Designing a minibinder against a DUF1569 protein

The target was a DUF1569 domain-containing protein from Planctomycetales, possibly a single domain of the full protein.

Target sequence: MSVVTKKVQGRRTVRYETLDELLAEAEQLATSNIRTLGNWSLGQNFKHIAMALDSSIDGSDFKLPAPMRFLMSLFMKRKFLTKSIPPGFKSTAKFIPDKTSTEDGLTALREAVARQKQESKRVPHPGFGKLTKKEWEDFNLRHAEMHMSFIVPNN

Its site combined a largely hydrophobic helical stretch, flanking loops and several lysines. Against it lay a minibinder of 69 residues.

Starting binder: SKLEIFFATAALIKRKGLLTPSYLKLLVYIERNIKAEENGEDDDDVDFDDDDDDDEDNLLKALKNYSSQ

Predicted complex (target, then binder):
Amino acid sequence: MSVVTKKVQGRRTVRYETLDELLAEAEQLATSNIRTLGNWSLGQNFKHIAMALDSSIDGSDFKLPAPMRFLMSLFMKRKFLTKSIPPGFKSTAKFIPDKTSTEDGLTALREAVARQKQESKRVPHPGFGKLTKKEWEDFNLRHAEMHMSFIVPNN
Amino acid sequence: SKLEIFFATAALIKRKGLLTPSYLKLLVYIERNIKAEENGEDDDDVDFDDDDDDDEDNLLKALKNYSSQ
């Protein structure tokens, strides 16, 4: 993911207002003629997004050092919540998906979106610290948009 | 100023031994975003580009000079 993704050309412009819009597009892509521009298959992309959604509830082992979180909150948070998140940041090994079929990835994403609606508790963000539920939802949408932008029509 | 806050905090990160190669790239990215905003540029156009070793070297030099007596 990390090295190749920063140089990828031809990414889609993707924007979601809700997690339901994200899931609806994932359902459509699962039955469409598409290709992926990055290192992950369609199923792996869905699985990764699902794992990230689940981590907003369950937490993760990783967090940036406090002074780095301070800089991120002060200078980058507004951009990442309201505008866009760039590709090329490295994921921890726990968020790198195993080989995953489209069906399994989509099932994981459906379950993660449903869980976001059922569970009210959220943990601190590893890069920003404490977020409101709305801020977490905005981050999750921007994060998903970044990954979904690597999935393009096969024309 | 925003850059003063940035450099003071980045120097602290470096002094505490927390500055990994990945965090250096992130600091360069943050610095670029601050500078873009100060110049009135659209910060959506600031890419995370970890191939620019010159910017990393320049930041390391600035942090070393910031911390020196």

The binder's first two helices covered the target's nonpolar residues from L64 to M76, with the second also reaching target F80, P86 and F89. An acidic binder loop approached target K6, K7, K79 and K83, and rested its F48 on target P86, G88 and F89. All structures and binding changes described here came from computer prediction, not experiment. Mutations always refer to the binder, and each variant was built on and compared with the running best, initially the starting design.

1. The first variant, L27->I/I30->V/I34->V, altered helix 2, where L27 touched target M68, I30 touched target M72, F75 and M76, and I34 touched target F75. The predicted effect was negative, and the starting design stayed. I27 and V34 kept their partners, but V30 no longer reached target M72. Shorter side chains probably filled this hydrophobic surface less well.

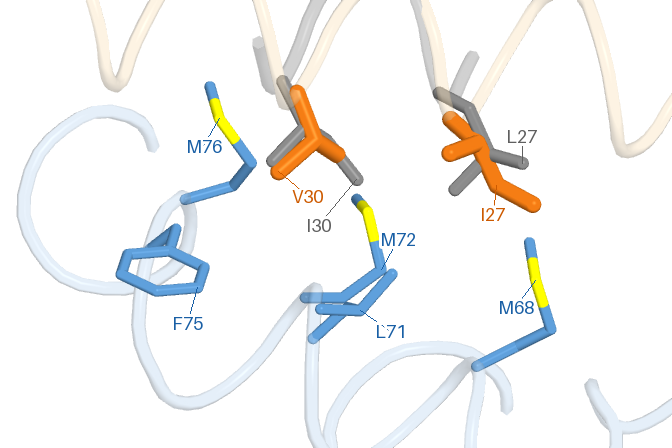
I30->V and L27->I near target M68, M72, F75 and M76, with old side chains gray, new ones orange and target residues blue. These views use one predicted model apiece and draw its polar contacts as dashes; the text follows the consensus of the predictions, so the two can differ.

2. Next came S22->D/L26->M/N33->V. S22 had no steady contact, L26 lay against target L64, M68, M72 and F89, and N33 touched target M76 and hydrogen-bonded to target K79. The predicted effect was positive, and all three mutations entered the running best. D22 met target K90, M26 exchanged target M72 for K90 and S91, and V33 packed against target M76 and K79. Binder D44 also gained a salt bridge to that lysine. Methionine's reach, valine's nonpolar surface or the added negative charge could each have helped.

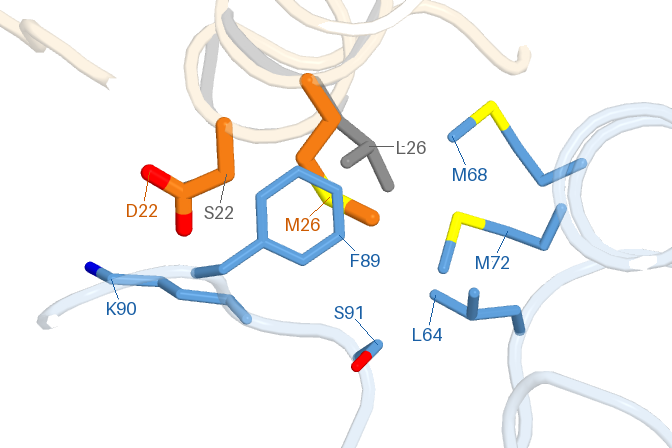
L26->M and S22->D beside target L64, M68, F89 and K90.

3. In I13->Q/Y29->F/D51->L, the original isoleucine touched target P67 and M68, the tyrosine lay on target M76, P86 and F89 while hydrogen-bonding to K79, and the aspartate paired with target K7. The predicted effect was neutral, so nothing was kept. Q13 and F29 preserved the packing, while the hydrogen bond and salt bridge disappeared, suggesting that neither was essential.

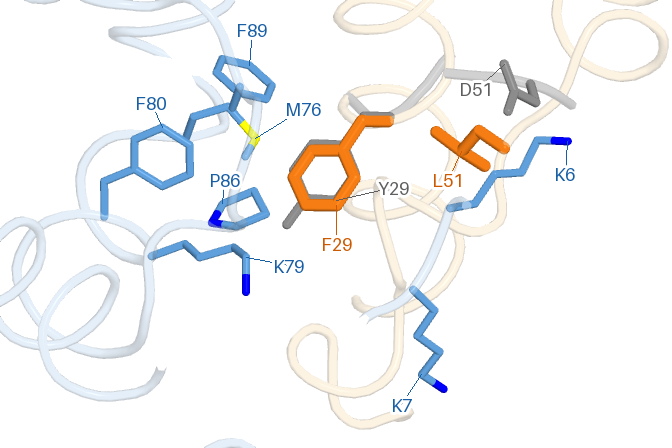
Y29->F and D51->L with target K7, M76, K79, P86 and F89.

4. The variant E37->S/D43->Y/D51->E replaced three acids. E37 grazed target F75, D43 touched target K79 and formed a salt bridge with K83, and D51 paired with target K7. With a negligible predicted effect, the running best stood. Y43 lay against both of its lysines, E51 touched target K6, and S37 made no steady contact. Packing along the lysine chains may have offset the lost charge pairs.

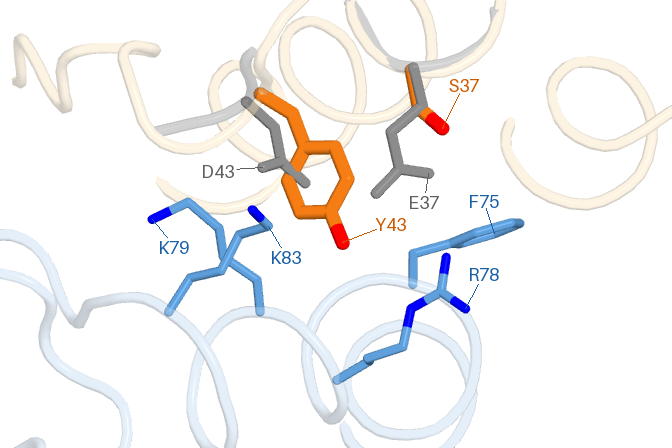
D43->Y and E37->S near target F75, K79 and K83.

5. The mutations L12->E/D43->T/D50->P/S67->A were combined. D43 engaged target K79 and K83, D50 touched target K6, and L12 and S67 had no steady partners. Here the predicted effect was positive, and all four were carried forward. T43 kept only target K79, P50 stayed on target K6, E12 grazed target P67, and A67 remained out of contact. Binder D44 gained a hydrogen bond to the backbone of target S84, so a better-seated loop was one possible explanation.

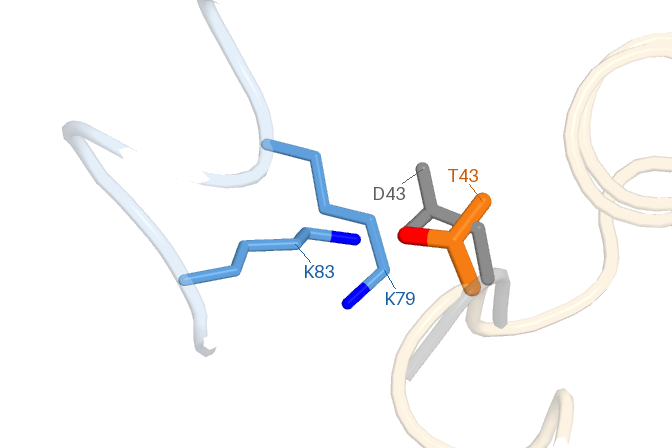
D43->T beside target K79 and K83.

6. Y23->W/L27->F/P50->L enlarged three side chains. Y23 had covered target L64, P65 and M68, L27 had touched target M68, and P50 target K6. The predicted effect proved negative, leaving variant 5 in place. W23 left target P65 for M72 and S91, F27 shifted to target L71, and L50 only brushed target K6. Binder T9 and M26 each lost a contact, suggesting that the larger rings disturbed neighbouring packing.

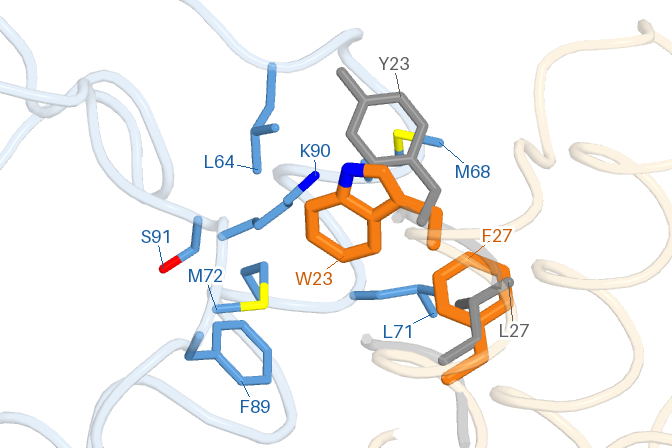
Y23->W and L27->F among target L64, M68, L71, M72 and S91.

7. M26->L/T43->D/L59->A restored two starting residues and trimmed L59, which lay away from the target. M26 now rested on target L64 and F89, and T43 on target K79. The variant was dropped for a negative predicted effect. L26 touched target M68, M72 and F89 but not L64. D43 regained its salt bridge with target K83, while binder D42 lost its own and D44 lost the target S84 backbone. Either reversal could have mattered, as could a weakened binder core.

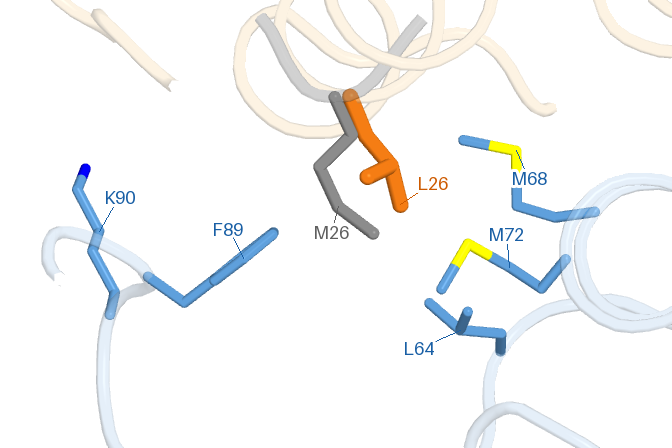
M26->L near target L64, M68, M72 and F89.

8. In L18->V/Y23->F/Y29->F/I30->A, binder L18 had grazed target P65 and P67, Y23 had covered target L64, P65 and M68, Y29 had met target M76, K79, P86 and F89, and I30 target F75 and M76. The predicted effect was strongly negative, and none was retained. V18 touched target P65 and both phenylalanines preserved the packing, but A30 lost target F75. Since Y29->F had been tolerated in variant 3, a gap at position 30 was the leading suspect.

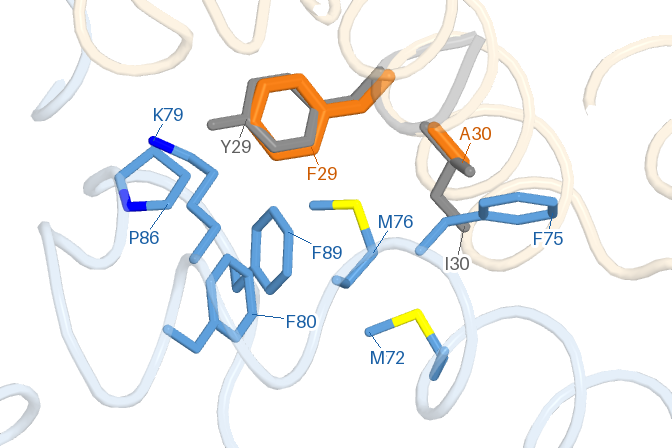
Y29->F and I30->A against target F75, M76, K79, P86 and F89.

9. Y23->I/R32->K/T43->P/P50->D changed the tyrosine on target L64, P65 and M68, an arginine without contacts, and the loop residues on target K79 and K6. The predicted effect was neutral, and variant 5 remained. I23 held only target M68, K32 stayed free, and P43 added target K83. D50 gained a salt bridge to target K6 as binder D49 lost one, an apparently even exchange.

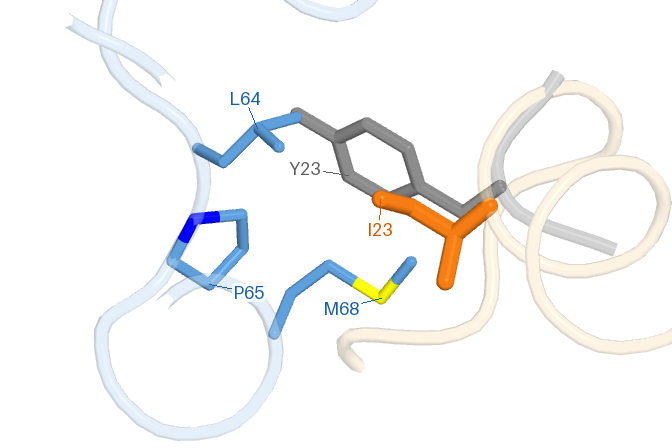
Y23->I beside target L64, P65 and M68.

10. The next set was I13->L/Y23->W/F48->V/D49->H. I13 touched target P67 and M68, Y23 target L64, P65 and M68, and F48 target P86, G88 and F89, while D49 paired with target K6. A negative predicted effect ruled it out. L13 kept its partners and W23 added target F62 and S91, but V48 lost target G88 and H49 lost the salt bridge. As in variant 6, tryptophan accompanied binder M26's loss of target L64; crowding or the missing ring at 48 may have been responsible.

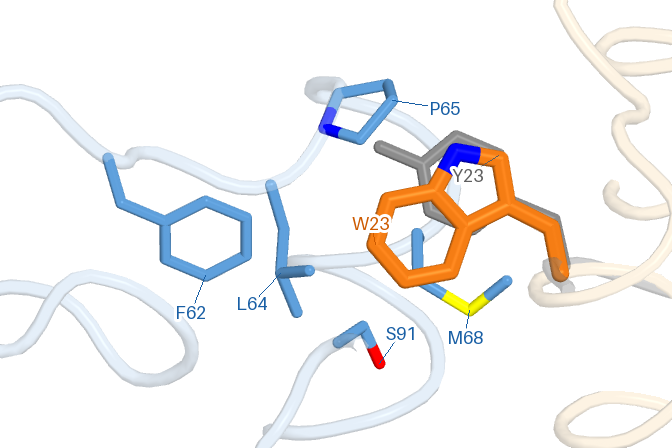
Y23->W with target F62, L64, P65, M68 and S91.

11. In I5->L/E12->D/E37->Q/D44->E, I5 had touched target F70, L74 and F75, E12 had grazed target P67, and E37 had been free. D44 had paired with target K79, touched K83 and hydrogen-bonded to S84. Little predicted effect followed, and the mutations were left behind. L5 lost target F75, which Q37 now grazed, and D12 made no steady contact. E44 kept the salt bridge and a hydrogen bond to target S84, so similar chemistry probably sufficed.

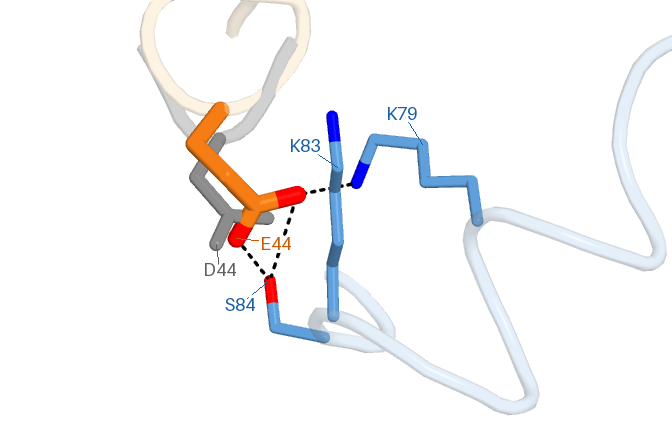
D44->E among target K79, K83 and S84.

12. A10->P/I30->N/E37->Q/D44->L involved A10, which brushed target L71, I30 on target F75 and M76, the free E37, and D44 at target K79, K83 and S84. The predicted effect was sharply negative, and the variant was discarded. The complex could not be modelled reliably, so its contacts were unknown. Proline could have broken helix 1, asparagine put a polar group on a hydrophobic patch, and leucine removed the loop's charge pairing.

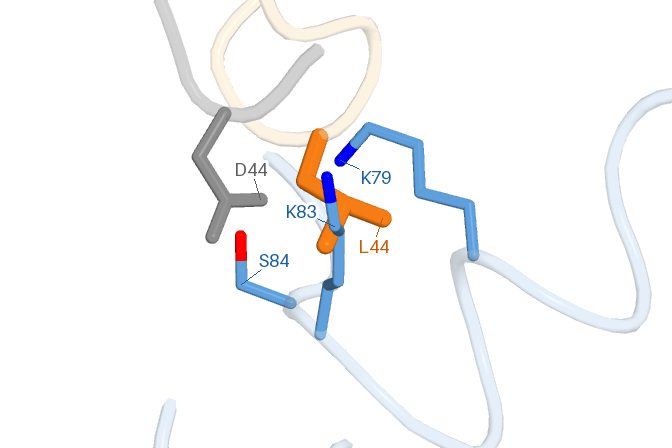
D44->L laid onto the earlier design's pose, near target K79, K83 and S84.

13. K2->H/I5->Q/F6->Q/D51->I altered K2 on target F75, I5 on target F70, L74 and F75, F6 on target L71, and D51, which paired with target K6 and K7. Its predicted effect was strongly negative, so variant 5 stood. H2 and Q6 kept their partners, but Q5 only skimmed the surface and I51 lost contact. Variant 3 had tolerated losing D51, pointing instead to polar glutamines on the hydrophobic helix.

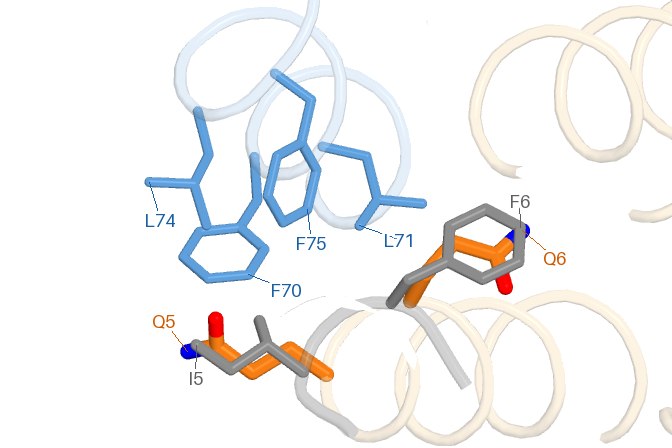
I5->Q and F6->Q facing target F70, L71, L74 and F75.

14. In I13->E/D42->F/F48->T, the old residues had respectively touched target P67 and M68, paired with target K83, and covered target P86, G88 and F89. A large negative predicted effect excluded the variant. E13 lost target M68, F42 found no steady partner, and T48 lost target G88 but hydrogen-bonded to the backbone of P87. That bond probably could not repay losing the ring and placing a charge beside nonpolar residues.

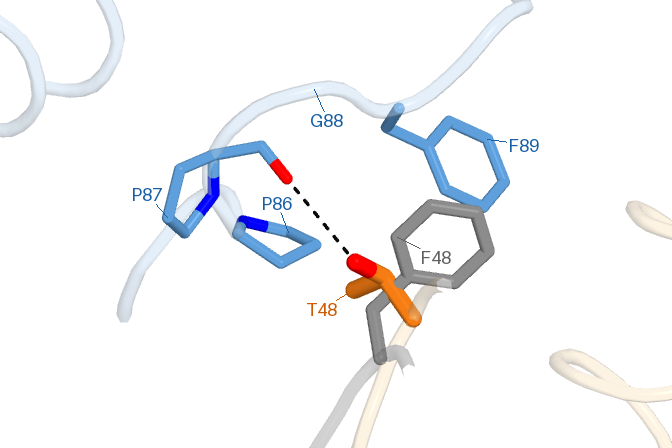
F48->T against target P86, P87, G88 and F89.

15. K2->F/V33->I/T43->W added bulk where K2 touched target F75, V33 target M76 and K79, and T43 target K79. The predicted effect was negative, and the running best was unchanged. All three kept their partners, and W43 added target K83. However, binder I5 lost target F75 and Y23 lost target M68, hinting that the helices had shifted.

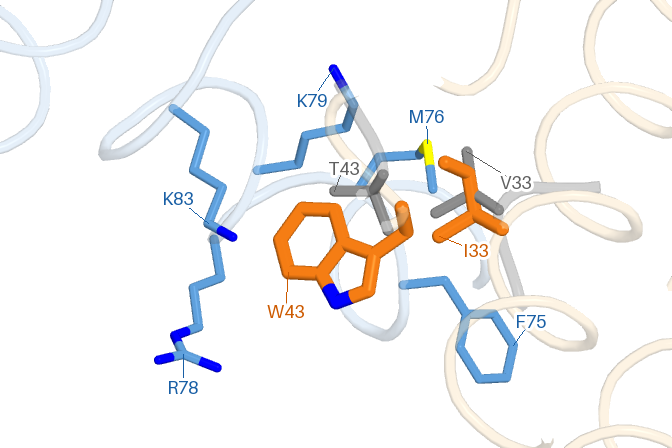
V33->I and T43->W near target M76, K79 and K83.

16. With A10->L/Y23->I/E37->Y, the affected residues were A10, brushing target L71, Y23, on target L64, P65 and M68, and the unengaged E37. The predicted effect was neutral, and none was adopted. L10 had no steady contact, Y37 skimmed target F75, R78 and K79, and I23 again held only target M68. The tyrosine's wider coverage appeared dispensable.

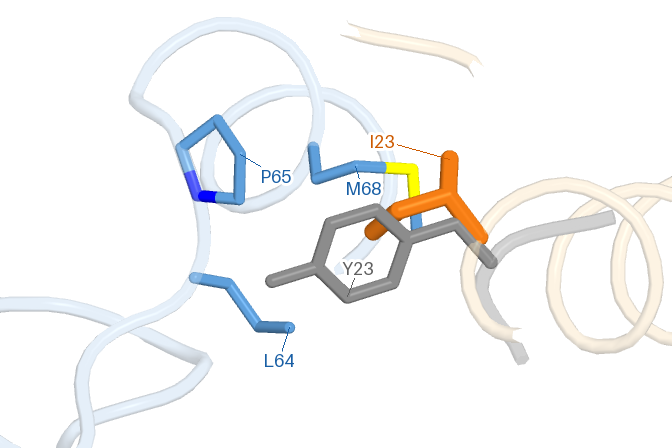
Y23->I near target L64, P65 and M68.

17. F6->V/Y23->M/D49->A replaced F6 on target L71, Y23 on target L64, P65 and M68, and D49, paired with target K6. No clear predicted effect emerged, so variant 5 stayed. V6 touched target L71 and F75, M23 kept target P65 and M68, and A49 made a backbone hydrogen bond to target K6. Nonpolar character seemed enough at position 6, even without a ring.

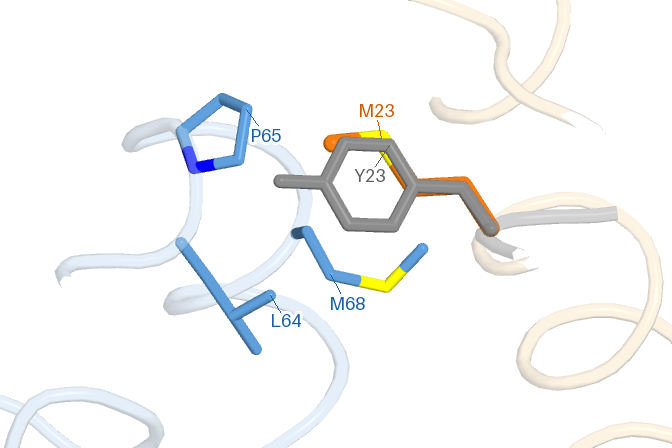
Y23->M with target L64, P65 and M68.

18. Y23->N/D49->E/P50->T revisited the tyrosine on target L64, P65 and M68 and two loop residues at target K6. Again the predicted effect was neutral, and nothing was carried forward. N23 touched only target M68, E49 touched target K6 without a salt bridge, and T50 formed a backbone hydrogen bond to it. Both regions seemed tolerant of varied chemistry.

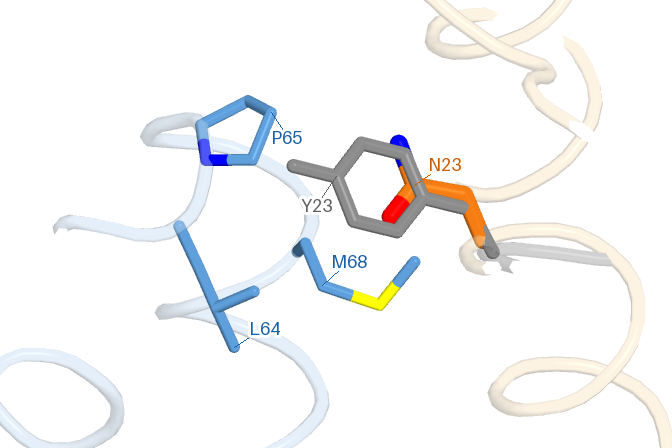
Y23->N beside target L64, P65 and M68.

19. I13->T/M26->V/Y29->M/D49->S changed I13 on target P67 and M68, M26 on target L64 and F89, Y29 at target M76, K79, P86 and F89, and D49 at target K6. The predicted effect was negative, and the set was not kept. T13 lost target P67, V26 traded target L64 for M68, and M29 gained target F80 but lost K79 and P86. S49 still touched target K6. Shorter side chains and the missing ring probably fitted less well.

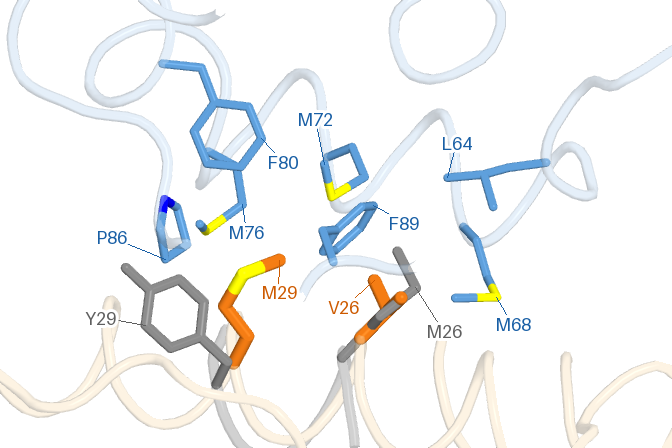
Y29->M and M26->V among target L64, M68, M76, F80, P86 and F89.

The overall best was variant 5, carrying L12->E/S22->D/L26->M/N33->V/D43->T/D50->P/S67->A. It had a confidently modelled interface and was predicted to bind better than the starting design.

Final binder: SKLEIFFATAAEIKRKGLLTPDYLKMLVYIERVIKAEENGEDTDDVDFDPDDDDDEDNLLKALKNYASQ

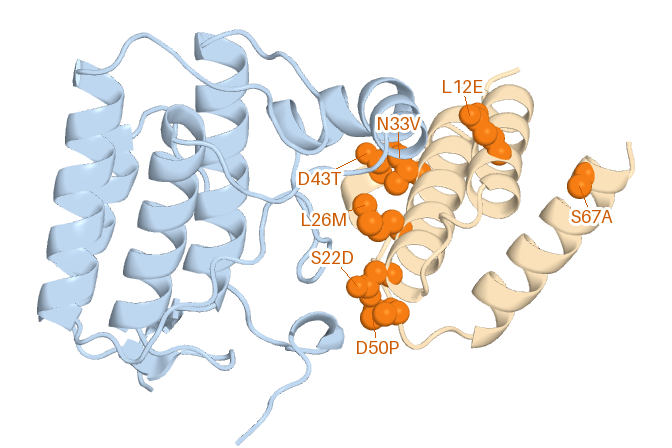
The final complex, with the target pale blue, the binder pale orange and side chains that differ from the start as orange spheres.

Because mutations always came in groups, the preferences of single positions remained inferences. The predictions favored a well-fitted hydrophobic face: isoleucine at binder position 30 against target F75 and M76, methionine at 26 against target L64 and F89, and nonpolar residues at 5 and 6 along target F70, L71, L74 and F75. They also favored retaining L27 and I34, valine at 33, and aromatic rings at 29 and 48 over target P86 and F89. Position 13, on target P67 and M68, accepted isoleucine or glutamine.

Among the polar contacts, the predictions favored an acid at binder position 44, facing target K79 and S84. Individual salt bridges to target K6 and K7 appeared replaceable, as did the tyrosine at binder position 23. The changes to avoid, as modelled, were a smaller or polar residue at 30, polar residues at 5 and 6, a charge at 13, loss of the ring at 48, proline within helix 1, and oversized rings at 23 or 27.